# Nanobody mutations at the PuuR interface

The nanobody covered a partly hydrophobic patch of helices and adjoining loops on PuuR, a DNA-binding transcriptional repressor from Eubacteriales. All structures and outcomes here were computed, and no affinity was measured.

Target: MIGKTLRDLRRKKGLSLRRLARETDLSHGFICDIEHGRCKPSIATLIVLANYFEVKPEFFLNTTVVNSDHKPELTGTDGQ

Starting nanobody: QVQLQESGGGLVQPGGSLRLSCAASGRTISKYAISWFRQAPGKEREFVAVADWSRGLIFYADSVQGRFTVSRDDAKNTVYLQMNSLKPEDTAVYYCAIDIGRPGRPANIYWGQGTQVTVSA

The predicted pose of the binder on its target:
């Protein structure tokens, strides 16, 4: 869900993964993982992205933070 | 381990004010994104506000923009949500959350137990 939204915003602005990574100070592999649903981005990451794309944070946050279970997110496959 | 305790909820008339507190232990709040969410009966939990003070970024949901303010007291390791000009539609259980997942890392979110806010005559 968030991954498709992020990809759509990125493509609408004509950005490569590498350019978005540079401009948000995130790794392009991490952005790729988000877009493909391989990892759940932190709230801090979502704030950075919302600010970059000039969209309201609730655009991402309501679709991402709907379940509380205190389990750590899986330490995922960085760079996948 | 991180623990969050909300307080300050209650019954208030429309147009009134409340300040919610979220006291944290186990982690220093200034290093992480701290957010407020709320859940009204029969609805999904929704975003209210988020502060990432390390990056200088603070955002509010459109429905509360200009009425609610997030602040903190580092000595008490506590985040506040000042709620002004309250409306009946603000009635909900309010939750604070800390995400110890840093930028570039997966989410790792801890939630408080919630505090009830009721706005009615």
């Amino acid at each position: 869900m968030i991954g498709k939204t992020l990809r759509d915003l990125r493509r609408k602005k004509g950005l490569s993964l590498r350019r978005l990574a540079r401009e948000t100070d995130l790794s392009h592999g991490f952005i790729c993982d988000i877009e493909h649903g391989r990892c759940k981005p932190s709230i801090a990451t979502l704030i950075v992205l919302a600010n970059y794309f000039e969209v309201k944070p609730e655009f991402f946050l309501n679709t991402t933070v709907v379940n509380s279970d205190h389990k750590p997110e899986l330490t995922g496959t960085d760079g996948q | 381990q991180v623990q969050l305790q909300e307080s300050g909820g209650g019954l208030v008339q429309p147009g009134g004010s409340l300040r919610l507190s979220c006291a944290a232990s186990g982690r220093t709040i200034s290093k992480y994104a701290i957010s407020w969410f709320r859940q009204a009966p029969g609805k999904e939990r929704e975003f209210v506000a988020v502060a990432d003070w390390s990056r200088g970024l603070i955002f509010y949901a459109d429905s509360v923009q200009g009425r609610f303010t997030v602040s903190r007291d580092d000595a008490k390791n506590t985040v506040y949500l000042q709620m002004n000009s309250l409306k009946p539609e603000d009635t909900a259980v309010y939750y604070c959350a800390i995400d110890i997942g840093r930028p570039g890392r997966p989410a790792n979110i801890y939630w408080g137990q919630g505090t009830q806010v009721t706005v009615s005559a």

Numbering is sequential along each chain, and residues belong to the nanobody unless marked as the target's. Initially, CDR3 lay along target K40 to A44, CDR2 met the helix bearing target I47, and the framework covered target L61 and V65.

## 1. Y110->W

Y110, in CDR3, had no lasting contact with PuuR. Mutating it to tryptophan left predicted binding essentially unchanged. The larger ring found no stable partner either, and the starting design remained the running best.

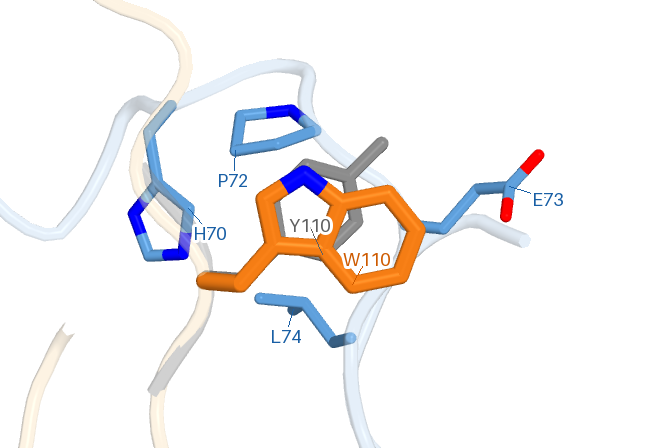
Y110->W near target H70 and P72 to L74, with the old side chain gray, the new one orange and target residues blue. Only one of the repeated predictions is pictured each time, with dashes for its possible hydrogen bonds; the text follows the consensus of the predictions, so the two can differ.

## 2. R105->E

R105, in CDR3, only grazed target F30, P41 and S42. Glutamate was strongly favored by the calculation and was carried forward. Its backbone hydrogen-bonded to target S42, although F59 lost contact with target I47. With no salt bridge formed, the benefit may have come from better seating of the loop.

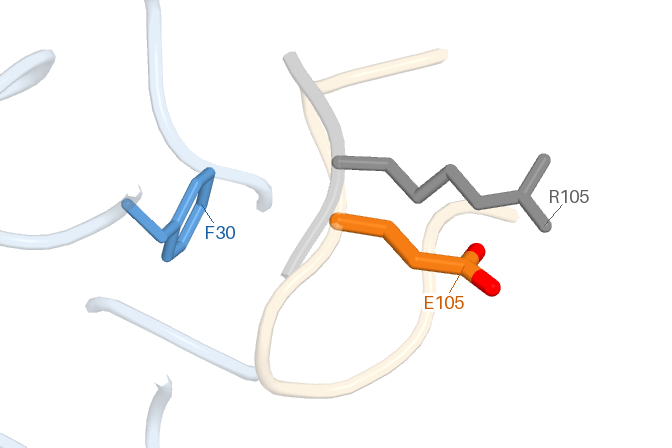
R105->E beside target F30.

## 3. A107->M

A107, in CDR3, shared a backbone hydrogen bond with target K40. Methionine was predicted to improve binding and joined the running best. It kept that bond and lay against target K40, P41, S42 and V65, while F59 regained target I47. The long, flexible side chain probably filled space that alanine had left empty.

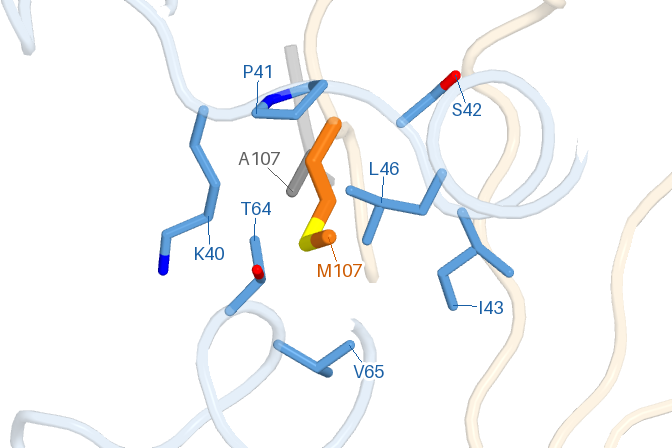
A107->M among target K40 to I43, L46, T64 and V65.

## 4. G101->T

G101, in CDR3, lightly brushed target S42 and A44. Threonine was expected to reduce affinity sharply. It pressed against target S42, and the nanobody shifted. A33, R55 and L57 gained contacts, but R102 and G104 lost their hydrogen bonds to target S42 and T45, and P103 left target A44. The loop apparently could not accommodate a side chain here.

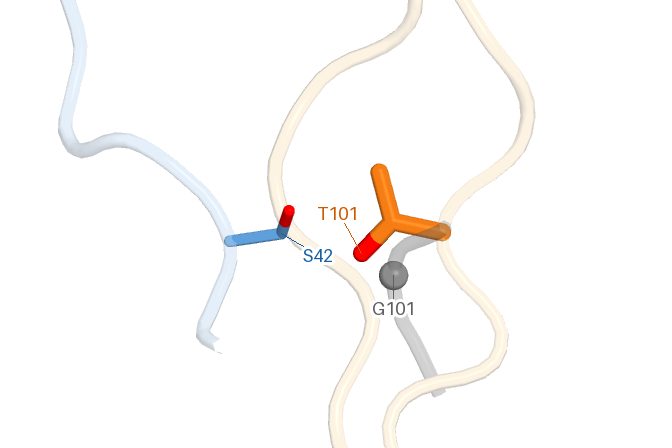
G101->T beside target S42.

## 5. G104->L/E105->Q/M107->L

In CDR3, the G104 and E105 backbones bonded to target T45 and S42, respectively, and M107 bridged target K40 and V65. The calculation strongly disfavored this candidate. L104 reached target L26 and F30 but lost the T45 bond, Q105 retained only the backbone-to-backbone link with S42, and L107 traded target P41 for I43. Lost hydrogen bonding may have outweighed the added hydrophobic contact, though no mutation was isolated.

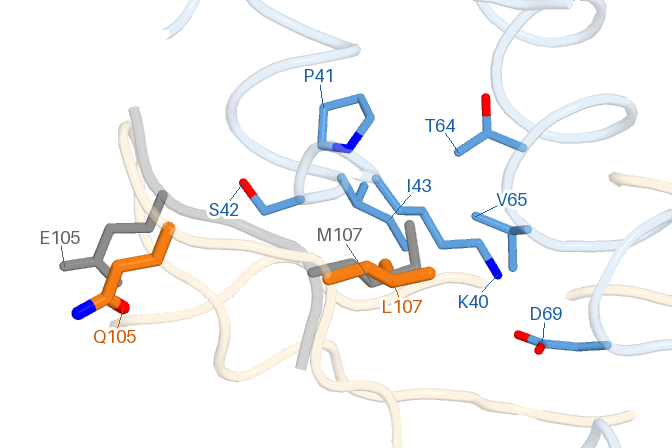
M107->L and E105->Q with target K40 to I43, T64, V65 and D69.

## 6. I34->F/E105->R/N108->S

Neither I34 in CDR1 nor N108 in CDR3 engaged PuuR consistently, whereas E105 bonded to target S42. Together, the mutations were predicted to impair binding. R105 kept the backbone bonds, and F34 and S108 gained no contacts, so the interface offered no explanation.

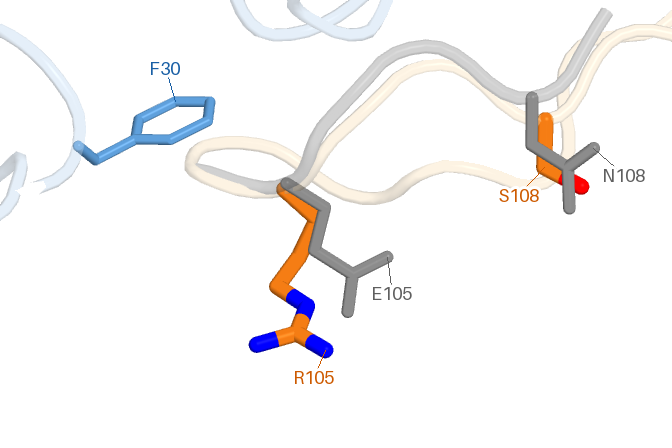
E105->R and N108->S with target F30.

## 7. D99->Y

D99, in CDR3, rested against target S42 and I43 and hydrogen-bonded to the I43 backbone. Tyrosine was heavily disfavored by the calculation. No reliable binding arrangement emerged, suggesting that a bulky ring could not replace the short carboxylate, which is well suited to accepting a bond from a backbone amide.

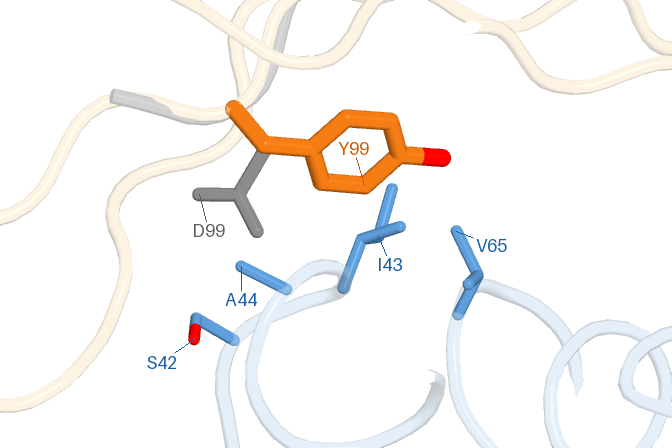
D99->Y, laid onto the running best's pose, with target S42, I43, A44 and V65.

## 8. M107->P

M107 combined a backbone bond to target K40 with contacts extending to target V65. With proline, affinity was expected to fall steeply. The K40 bond and V65 contact disappeared, and the nanobody moved. E105 lost a bond to target S42 and P106 left target C39, despite gains at A33, R55 and L57. Proline's rigidity and lack of an amide hydrogen probably disrupted the backbone pairing.

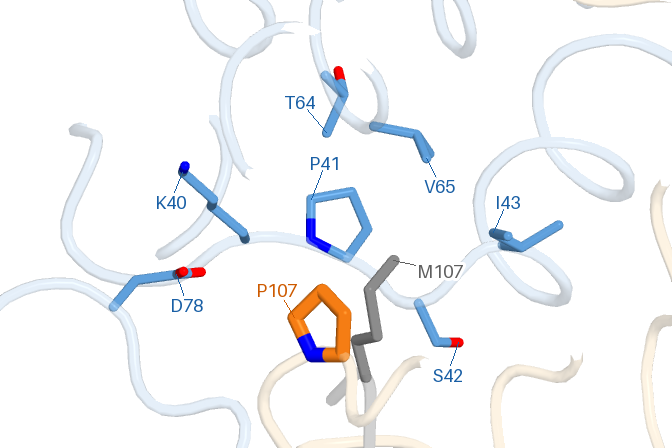
M107->P with target K40 to I43, T64, V65 and D78.

## 9. V50->T/G104->A/I109->L

V50, in CDR2, contacted target L61, while in CDR3 G104 bonded to target T45 and I109 skimmed target I43 and V65. This combination was predicted to impair binding severely. A104 kept the bond and added target F30, and L109 remained peripheral, but T50 only brushed target I43, I47 and L61. Placing a hydroxyl in this hydrophobic patch was a plausible but unisolated cause.

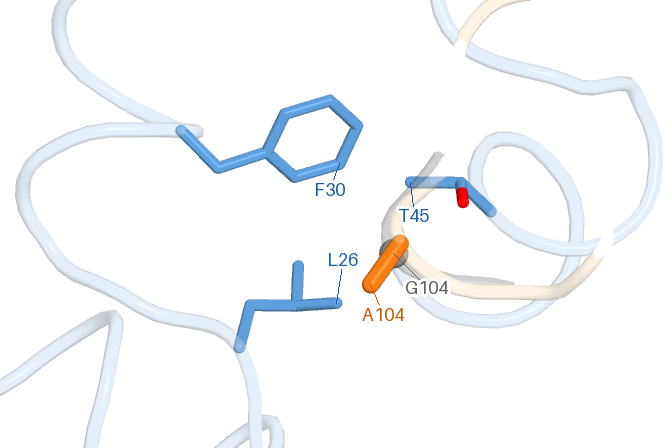
G104->A with target L26, F30 and T45.

## 10. G101->S

G101 sat close to target S42 and A44, making little contact. Serine was strongly disfavored by the calculation. It still grazed S42, and the contacts changed too little to explain the penalty. The loop may have needed a backbone conformation that glycine adopts most easily.

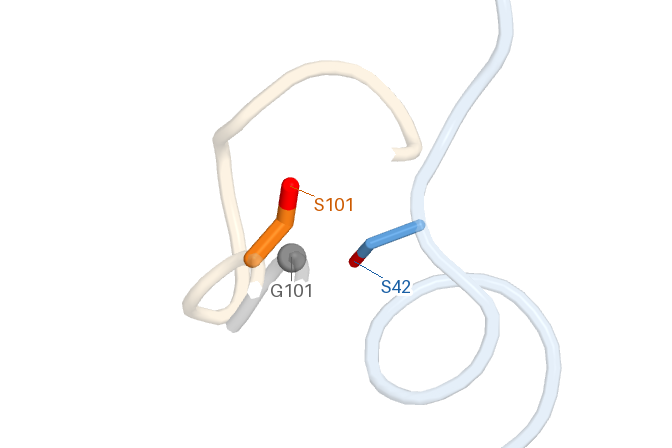
G101->S beside target S42.

## 11. E105->S

E105 held target S42 through its backbone. Serine was expected to reduce affinity. The same bonds persisted, so any advantage of glutamate presumably lay in something subtler, such as charge or loop conformation.

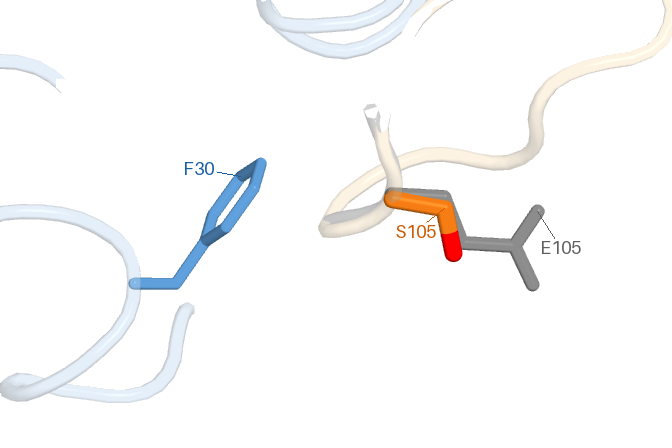
E105->S beside target F30.

## 12. D52->E/G104->K/E105->R

D52, in CDR2, touched target I47, while G104 and E105 bonded to target T45 and S42. The calculation disfavored the three mutations by a wide margin. E52 added target A44, R55 reached target V48, and R105 kept its bonds. K104 contacted target L26 and formed a salt bridge with target D25, but the T45 bond was lost. That exchange may have been costly, although the other mutations could have contributed.

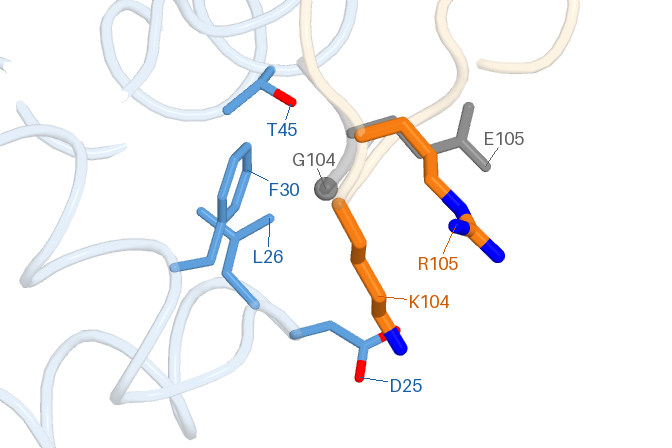
E105->R and G104->K with target D25, L26, F30 and T45.

## 13. G101->P

G101 lay just ahead of the CDR3 residues holding target S42, A44 and T45. Proline was predicted to impair binding greatly. It merely brushed S42, and the nanobody was displaced, losing those interactions at R102, P103 and G104. M107 gained target T64 and I109 gained target I43. As with threonine and serine, loss of glycine's small size or conformational freedom was the likely cause.

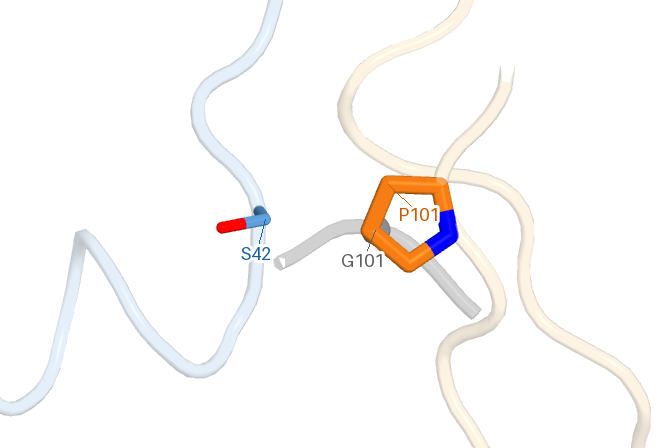
G101->P beside target S42.

## 14. E105->V

E105 contributed backbone bonds to target S42. The calculation disfavored valine in its place. As with serine, the bonds survived, leaving the decline unexplained by direct contacts.

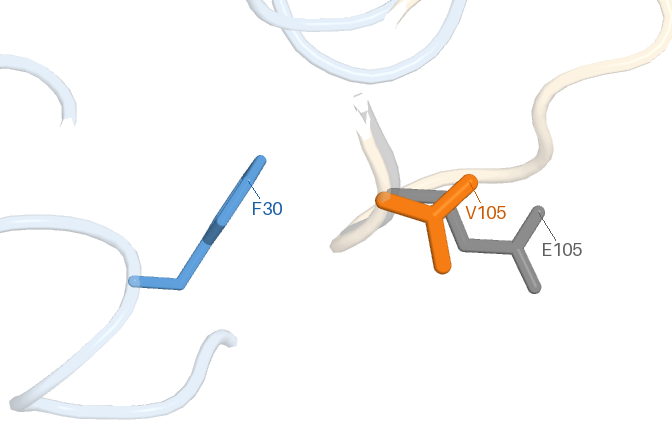
E105->V beside target F30.

## 15. A33->V/P103->F/G104->N

A33, in CDR1, touched target I43, P103 touched target A44, and G104 bonded to target T45. This candidate was expected to enhance affinity and became the running best. V33 added target A44, and F103 spread across target D25, L26, A44, T45 and V48. N104 preserved the T45 bond, contacted target L26 and hydrogen-bonded to the target S27 backbone. Broader coverage with the existing bond intact probably helped, but the credit could not be divided among the mutations.

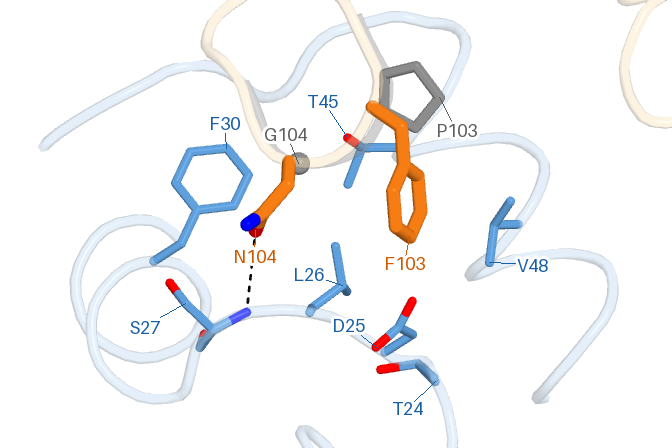
P103->F and G104->N with target T24 to S27, F30, T45 and V48.

## 16. E105->R

E105, now following F103 and N104, still bonded to target S42. Arginine was neutral in the calculation, so glutamate stayed. The backbone bonds were preserved, and the earlier preference for glutamate seemed to depend on the surrounding loop.

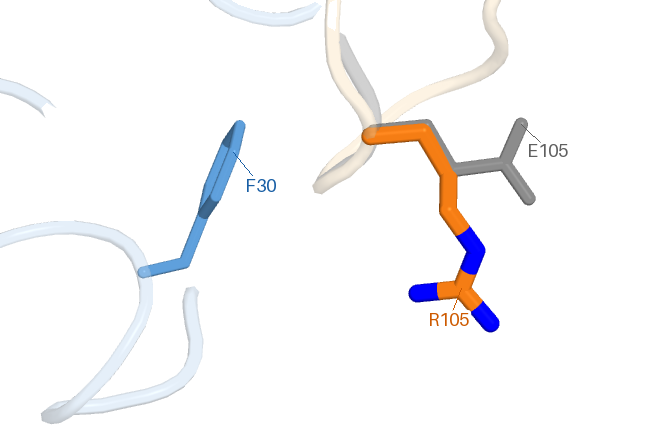
E105->R beside target F30.

## The best design and what PuuR favored

Candidate 15 was the overall best, carrying A33->V/P103->F/G104->N/R105->E/A107->M. It had a confidently modelled interface and was predicted to bind far better than the starting nanobody.

Final nanobody: QVQLQESGGGLVQPGGSLRLSCAASGRTISKYVISWFRQAPGKEREFVAVADWSRGLIFYADSVQGRFTVSRDDAKNTVYLQMNSLKPEDTAVYYCAIDIGRFNEPMNIYWGQGTQVTVSA

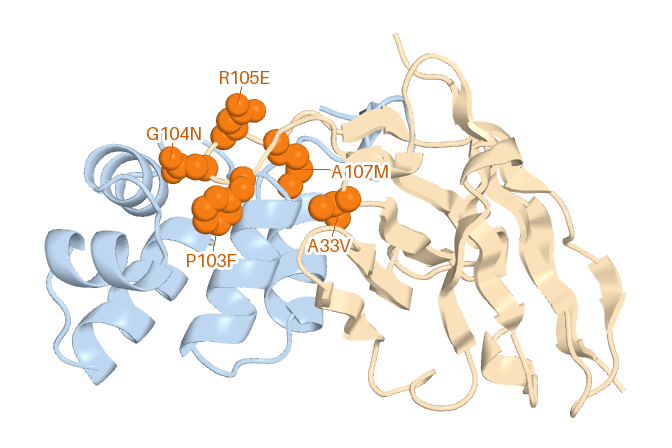
The final complex, with PuuR pale blue, the nanobody pale orange and side chains differing from the start as orange spheres.

The predictions favored a CDR3 that hydrogen-bonded to target K40, S42 and T45 through the backbones of residues 102, 104, 105 and 107. They supported a short acidic residue at 99 against target I43, glycine at 101, and a long hydrophobic side chain at 107 reaching target V65. Glutamate was preferred at 105, although arginine matched it in the final loop. Valine at 33, an aromatic ring at 103 and a polar amide at 104 were favored as a group, extending coverage to target D25 through S27.

Outside CDR3, hydrophobic V50, L57 and F59 covered target I47, F47 and V50 covered target L61, and F37 and W111 covered target V65. D62 formed a salt bridge with target K56. None of these was tested alone.

The calculations argued against replacing G101, tyrosine at 99 and proline at 107. Less conclusively, they disfavored a polar residue at 50 and substitutions at 104 that gave up the bond to target T45, even in exchange for new contacts.